Biochemist: The target is phosphopantetheine adenylyltransferase from a Clostridiales bacterium: MKLLFPGSFDPITLGHMDLIERAAQIADELHVVSFDNAAKRYLLSKEERLMLMQKATAHLGNVIVDSSDGMQVAYCREHGIGCVLRGLRNEMDLLYERDIAAANRQLGGLETLFLLSAPSVAHISSSVVRELVAFSADLTGFVPECVREYIQKLTH

The starting design is an 86-residue minibinder: MFEKYKEFFEALPDQLKNKGLKEYGFDEEELVEFLKQNALVFAVELGGYGDDDYDDQLDLDNEEDYKKALKVYKENKDKIREEFSQ

Where do they meet?

Structural biologist: All structures and binding changes here are a model's predictions, not measurements. The binder's third and fourth helices cover a largely hydrophobic target surface that includes Met71, Val73, Ile100, Ala103 and Leu107. An acidic binder loop, Asp51 to Asp55, reaches into a polar pocket lined by the target's Ser8, His16, Lys40, Arg86, Ser127 and Arg130.

Biochemist: What does Gln57Met do? That binder loop glutamine rests against target Tyr96.

Structural biologist: It is predicted to stabilize the complex, so this mutant becomes the parent sequence. Methionine keeps the Tyr96 contact, and its nonpolar chain probably suits an aromatic ring better than an amide does, even though a few contacts elsewhere are lost.

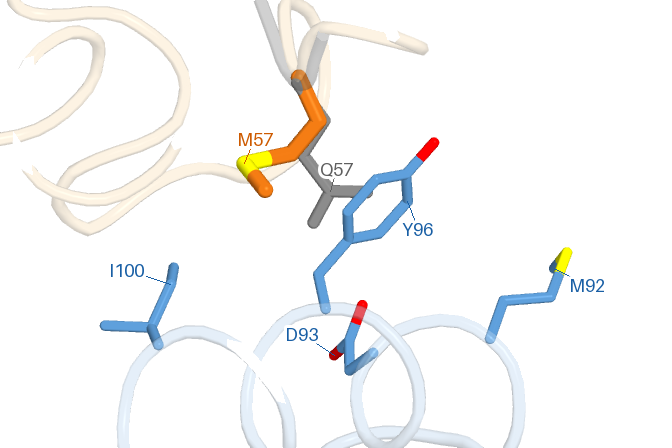
Gln57Met near target Tyr96 and Ile100, with the old side chain gray, the new one orange and target residues blue. In every panel, a dashed line is a polar contact in that particular model; some don't hold up in repeat predictions, and the text doesn't count them.

Biochemist: And Glu83Phe, in the fourth helix, where the glutamate lies against target Met71?

Structural biologist: The calculation disfavors it. The ring reaches target Val73, Ala74 and Arg77, but binder Phe84 loses Met71 and Val73, and binder Glu45 loses Met71. The new packing may come at its neighbors' expense.

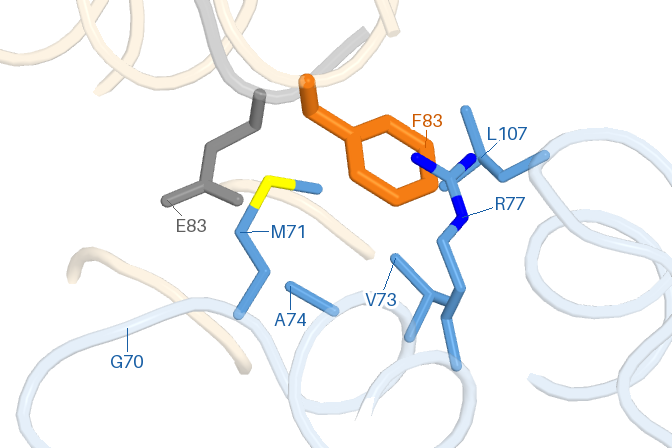
Glu83Phe with target Met71, Val73, Ala74 and Arg77.

Biochemist: Take Glu33Tyr/Asp51Gln. Glu33 sits near the like charge of target Asp99, while Asp51 bonds to target Ser8 and Arg86 and forms a salt bridge with Lys40.

Structural biologist: Predicted affinity decreases. Tyr33 finds no steady partner. Gln51 still hydrogen-bonds to Lys40 and reaches the target's Phe35 backbone, but the salt bridge and the Ser8 and Arg86 bonds go. That may be the cost, though neither mutation appears alone.

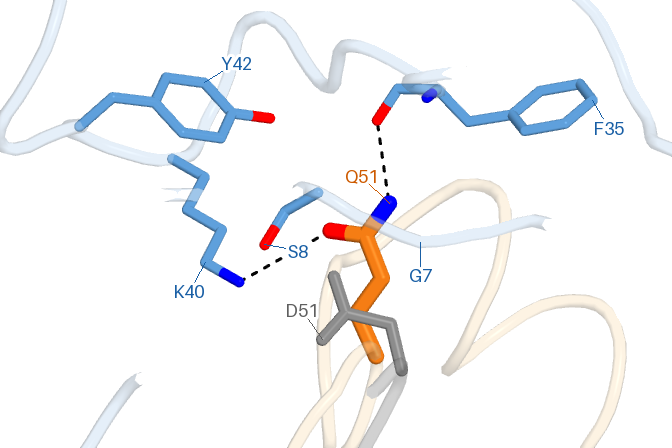
Asp51Gln with target Ser8, Phe35 and Lys40.

Biochemist: What about Gly47Asn? This third-helix glycine only grazes target Asn37.

Structural biologist: It is predicted to destabilize the complex. Asparagine merely brushes target Asn37 and Ala39, so the contacts explain little. Glycine's flexibility may help where the helix gives way to the loop.

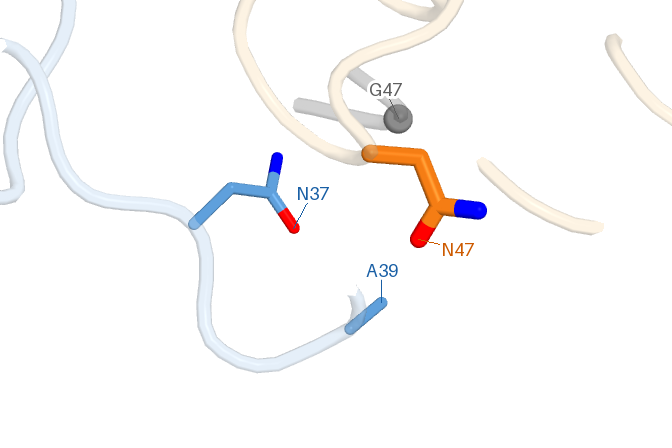
Gly47Asn beside target Asn37 and Ala39.

Biochemist: How does Gln37Glu/Asn38His/Leu46Phe/Lys79Asp fare? On the target, Gln37 hydrogen-bonds to Asp99 and touches Ala103, and Asn38 skims Ala103, Gln106 and Leu107. The Leu46 backbone bonds to target Asn37, and Lys79 to the target's Asp69 backbone.

Structural biologist: Predicted affinity falls sharply. His38 settles against the residues Asn38 skimmed, and Phe46 adds target Met71. However, Glu37 puts a negative charge beside Asp99, and Asp79 loses the Asp69 bond. Acids facing an acidic surface are plausible culprits, but the mutations can't be separated.

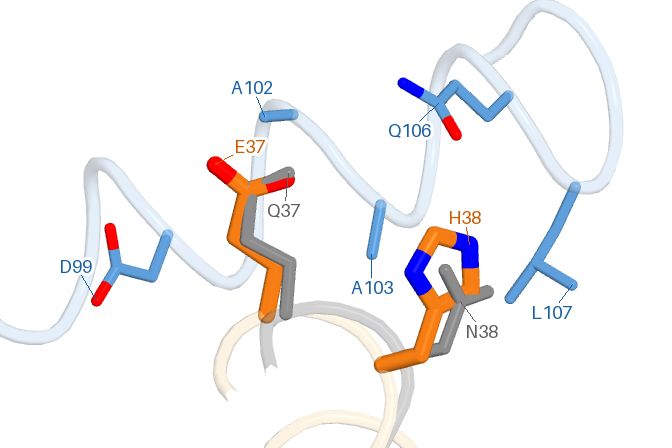
Gln37Glu and Asn38His with target Asp99, Ala103, Gln106 and Leu107.

Biochemist: Consider Glu45Asn/Phe84Trp. Glu45 touches target Met71 and Gln72, bonding to the Gln72 backbone, and Phe84 meets target Met71, Val73 and Leu107.

Structural biologist: The calculation strongly disfavors this mutant. The model can't place the binder reliably, so there are no new contacts to trust. Asparagine might be too short, tryptophan too bulky, or both.

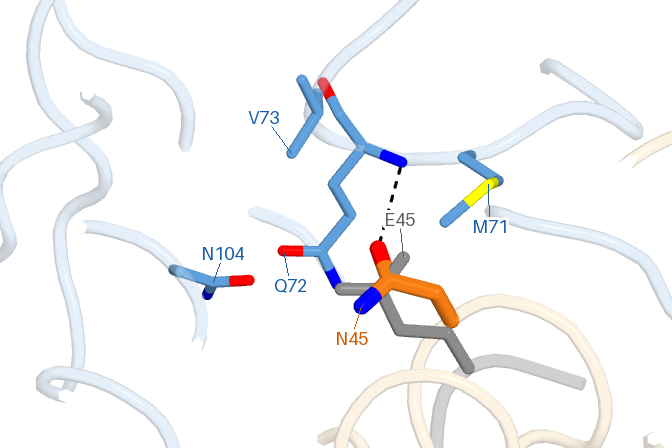
Glu45Asn with target Met71, Gln72, Val73 and Asn104.

Biochemist: What happens with Val41Met? The valine, in the third helix, faces target Ile100, Ala103 and Leu107.

Structural biologist: Predicted affinity increases, and the mutation joins the parent sequence. Met41 keeps Ile100 and Ala103, while binder Phe34 picks up Leu107 and binder Lys19 bonds to the target's Gln106 backbone. A longer, flexible side chain may let the helix seat better on this hydrophobic face.

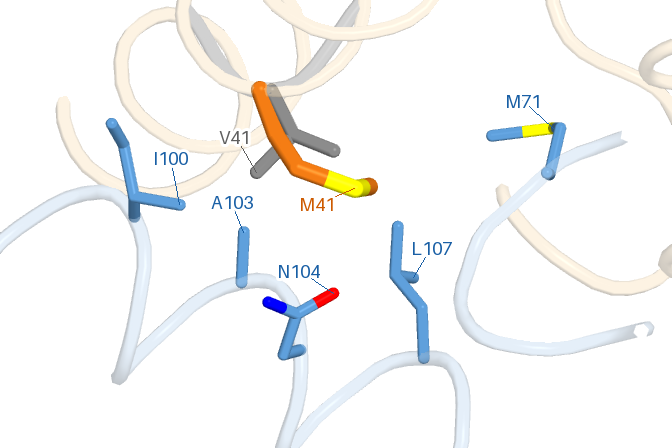
Val41Met with target Ile100, Ala103 and Leu107.

Biochemist: And Gly20Ala/Phe84Tyr? Gly20, in the second helix, has no steady target contact, and Phe84 now touches target Met71 and Leu107.

Structural biologist: The pair is favored by the calculation, and both are carried forward. Tyr84 holds those contacts and adds target Val73, while Ala20 stays off the interface. Wider coverage could help, as could alanine steadying its helix, so neither gets sole credit.

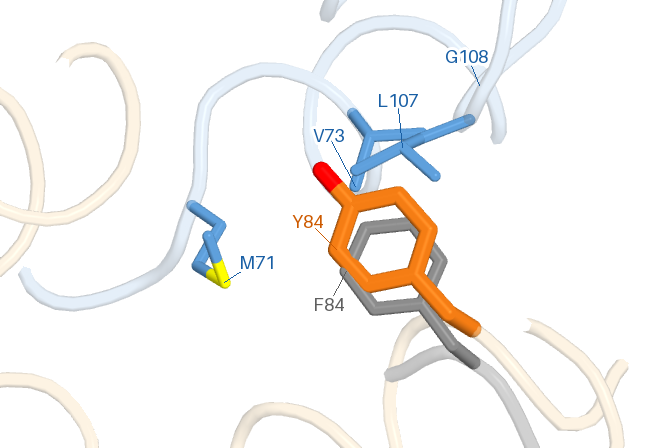
Phe84Tyr with target Met71, Val73 and Leu107.

Biochemist: What does Glu83Phe do in this parent sequence? Here Glu83 touches target Met71 and holds Arg77 through a salt bridge and a backbone hydrogen bond.

Structural biologist: Predicted affinity drops. Phe83 lies against target Met71, Val73 and Leu107, but the Arg77 links vanish and binder Tyr84 loses Met71 and Val73. The two rings seem to compete for one patch.

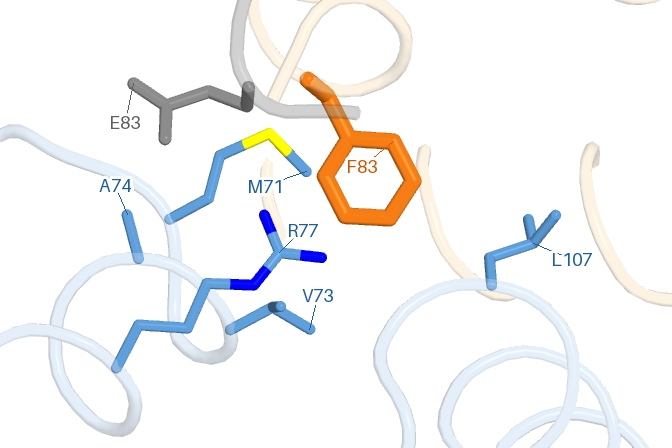
Glu83Phe with target Met71, Val73, Arg77 and Leu107.

Biochemist: How about Leu40Arg? That third-helix leucine lightly contacts target Tyr96, Asp99 and Ile100.

Structural biologist: It is disfavored by the calculation. Arginine lies along Tyr96 and forms a salt bridge with Asp99, but binder Gln37 loses its own Asp99 bond, and hydrogen bonds from binder Glu45 and Asp52 also go. The new charge pair apparently doesn't repay the disturbance.

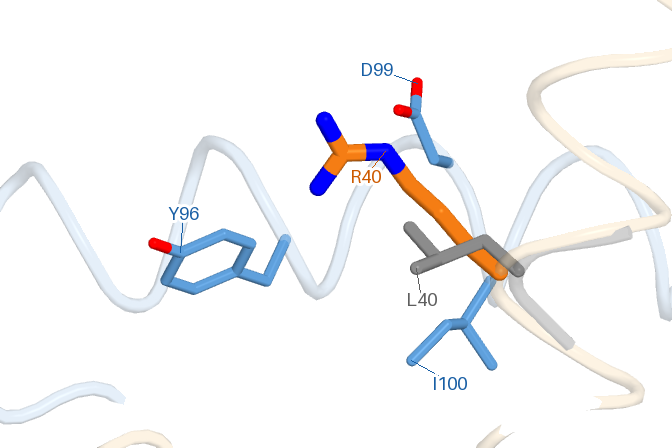
Leu40Arg with target Tyr96, Asp99 and Ile100.

Biochemist: Take Asp78Glu/Glu83Phe. Asp78, in the fourth helix, has no steady target partner, and Glu83 has its links to target Met71 and Arg77.

Structural biologist: This mutant is predicted to destabilize the complex. Glu78 remains unengaged, and Phe83 again trades Arg77 for target Val73 and Leu107. Binder Lys36 gains a salt bridge with target Asp99, evidently without making up the difference.

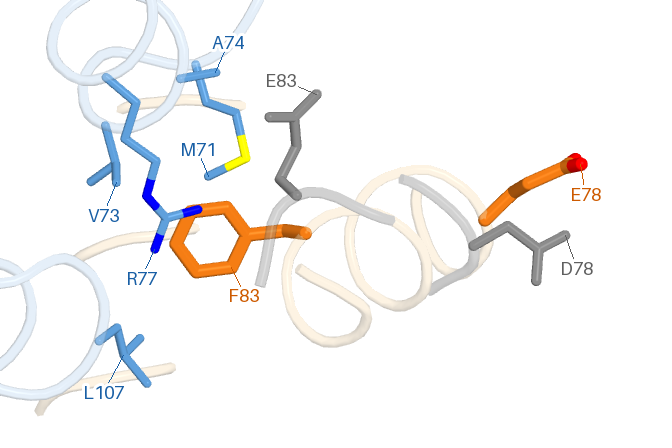
Glu83Phe and Asp78Glu with target Met71, Val73, Arg77 and Leu107.

Biochemist: And Phe26Tyr, at a loop position that only brushes target Gln106?

Structural biologist: Predicted affinity is essentially unchanged, and the parent sequence stays. Tyr26 makes no lasting target contact, while binder Tyr24 swaps packing against Gln106 for a hydrogen bond to it. The added hydroxyl seems too peripheral to matter.

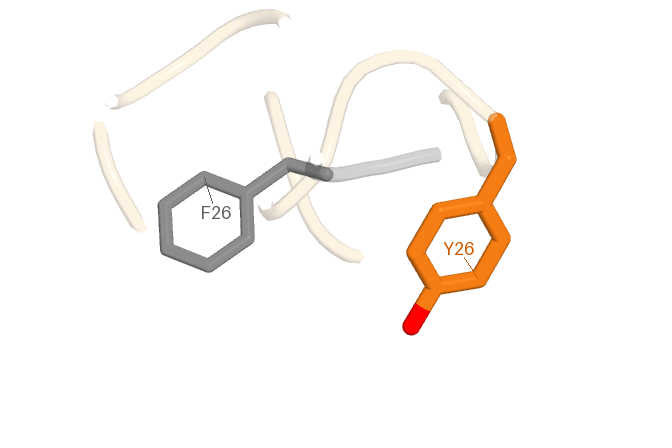
Phe26Tyr, with the old binder overlaid on the new pose and no target residue close enough to draw.

Biochemist: What of Phe9Tyr/Glu83Phe? Phe9, in the first helix, doesn't engage the target, and Glu83 still holds target Met71 and Arg77.

Structural biologist: The calculation disfavors the pair. Tyr9 makes no contact, Phe83 covers target Met71, Val73 and Leu107 without Arg77, and binder Phe42 loses Leu107. The result resembles Glu83Phe alone, suggesting Tyr9 offers no rescue.

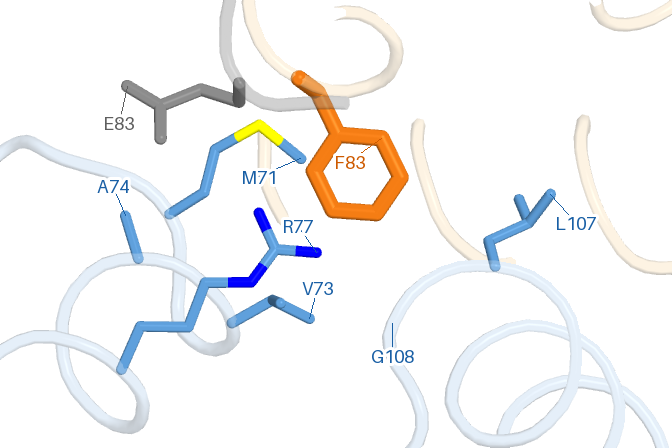
Glu83Phe with target Met71, Val73, Arg77 and Leu107.

Biochemist: What does Asp56Glu do? This loop aspartate has no steady target contact.

Structural biologist: The calculation is about neutral, so it isn't kept. Glu56 finds no partner either, although binder Tyr49 and Tyr54 gain hydrogen bonds. Keeping the same charge at an unengaged position probably changes little.

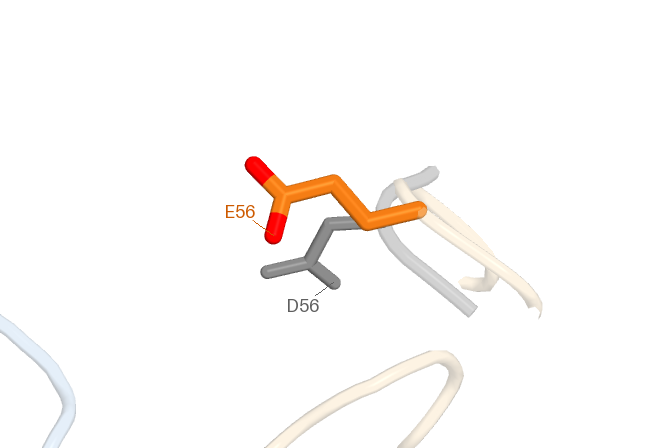
Asp56Glu, with no target residue close enough to draw.

Biochemist: Consider Phe26Tyr/Ala39Leu/Glu83Phe/Tyr84Phe. Phe26 grazes target Gln106, and third-helix Ala39 has no target partner. Glu83 holds target Met71 and Arg77, and Tyr84 covers Met71, Val73 and Leu107.

Structural biologist: Together they are predicted to stabilize the complex, giving a new parent sequence. Phe83 spans target Met71, Val73, Ala74 and Arg77, retaining the backbone bond to Arg77, while Phe84 keeps just Leu107. Tyr26 and Leu39 stay off the target. The rings seem to share the patch, yet the same two were disfavored in the first Glu83Phe mutant. Leu39 or mutations adopted since then may matter, but none is isolated.

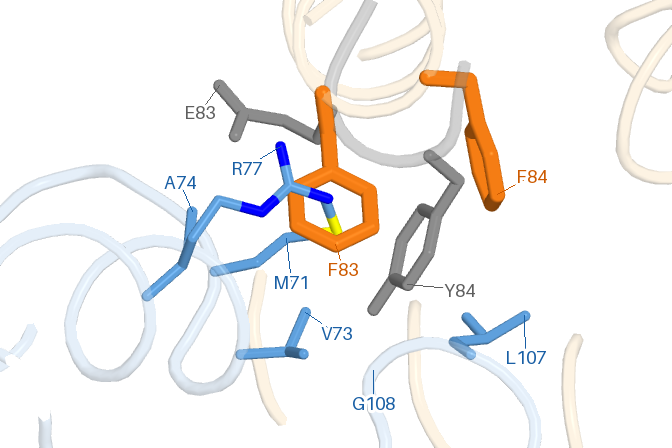
Glu83Phe and Tyr84Phe with target Met71, Val73, Ala74, Arg77 and Leu107.

Biochemist: And Glu33Asp/Asp51Asn/Leu58Phe/Phe84Leu? Glu33 is near target Asp99, and Asp51 bonds to target Ser8, Lys40 and Arg86. The Leu58 backbone bonds to target Tyr96, and Phe84 touches target Leu107.

Structural biologist: Predicted affinity hardly moves, so the parent sequence stands. Asp33 sheds the like-charge contact, Asn51 keeps only the Arg86 bond, and Phe58 preserves the Tyr96 bond. Leu84 only skims Leu107, which binder Phe83 takes up. Gains and losses may cancel, but the Lys40 salt bridge looks dispensable here.

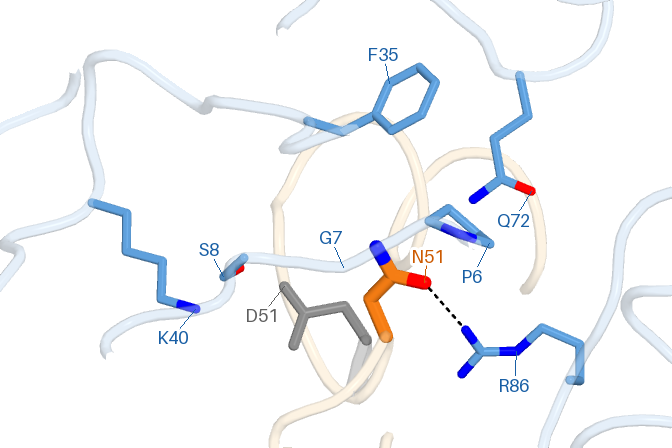
Asp51Asn with target Ser8, Lys40 and Arg86.

Biochemist: Which design comes out best overall?

Structural biologist: The one carrying Gly20Ala/Phe26Tyr/Ala39Leu/Val41Met/Gln57Met/Glu83Phe, with position 84 back to phenylalanine. Its interface is confidently modelled, and the calculation favors it far above the start: MFEKYKEFFEALPDQLKNKALKEYGYDEEELVEFLKQNLLMFAVELGGYGDDDYDDMLDLDNEEDYKKALKVYKENKDKIREFFSQ

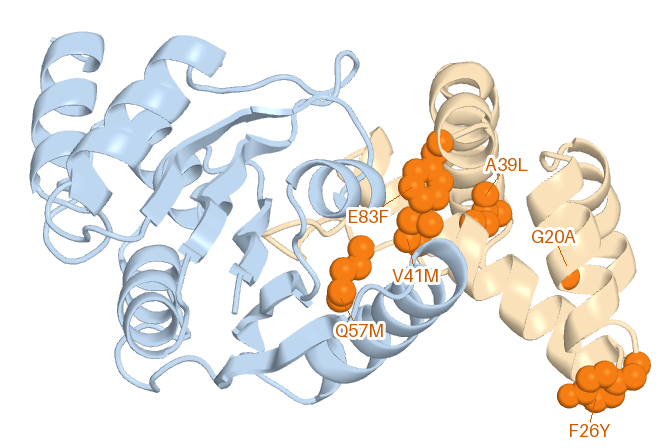
The whole final complex, target pale blue and binder pale orange, with side chains that differ from the start as orange spheres.

Biochemist: So what does this target want from a binder?

Structural biologist: The predictions favor hydrophobic helical faces beside a polar, acidic loop. The clearest gains are methionines at binder position 41, against target Ile100, Ala103 and Leu107, and at 57, against target Tyr96. Binder Phe42, Leu46, Phe83 and Phe84 cover the target's Met71 and Leu107 patch, although phenylalanine at 83 is favored in only one combination. Otherwise the glutamate, which can pair with target Arg77, does better.

In the pocket, binder Asp52 bonds to target His16, Asp53 to Arg130, Tyr54 to Arg86 and Glu97, and Asp55 to Ser127. These are never varied, so their importance is inferred from contacts alone.

The predictions favor keeping binder Gly47 over asparagine and Leu40 over arginine. With less certainty, since the mutations come in groups, they argue against acids at binder positions 37 and 79, facing target Asp99 and Asp69, against glutamine at 51, and against shortening Glu45 while enlarging position 84 to tryptophan.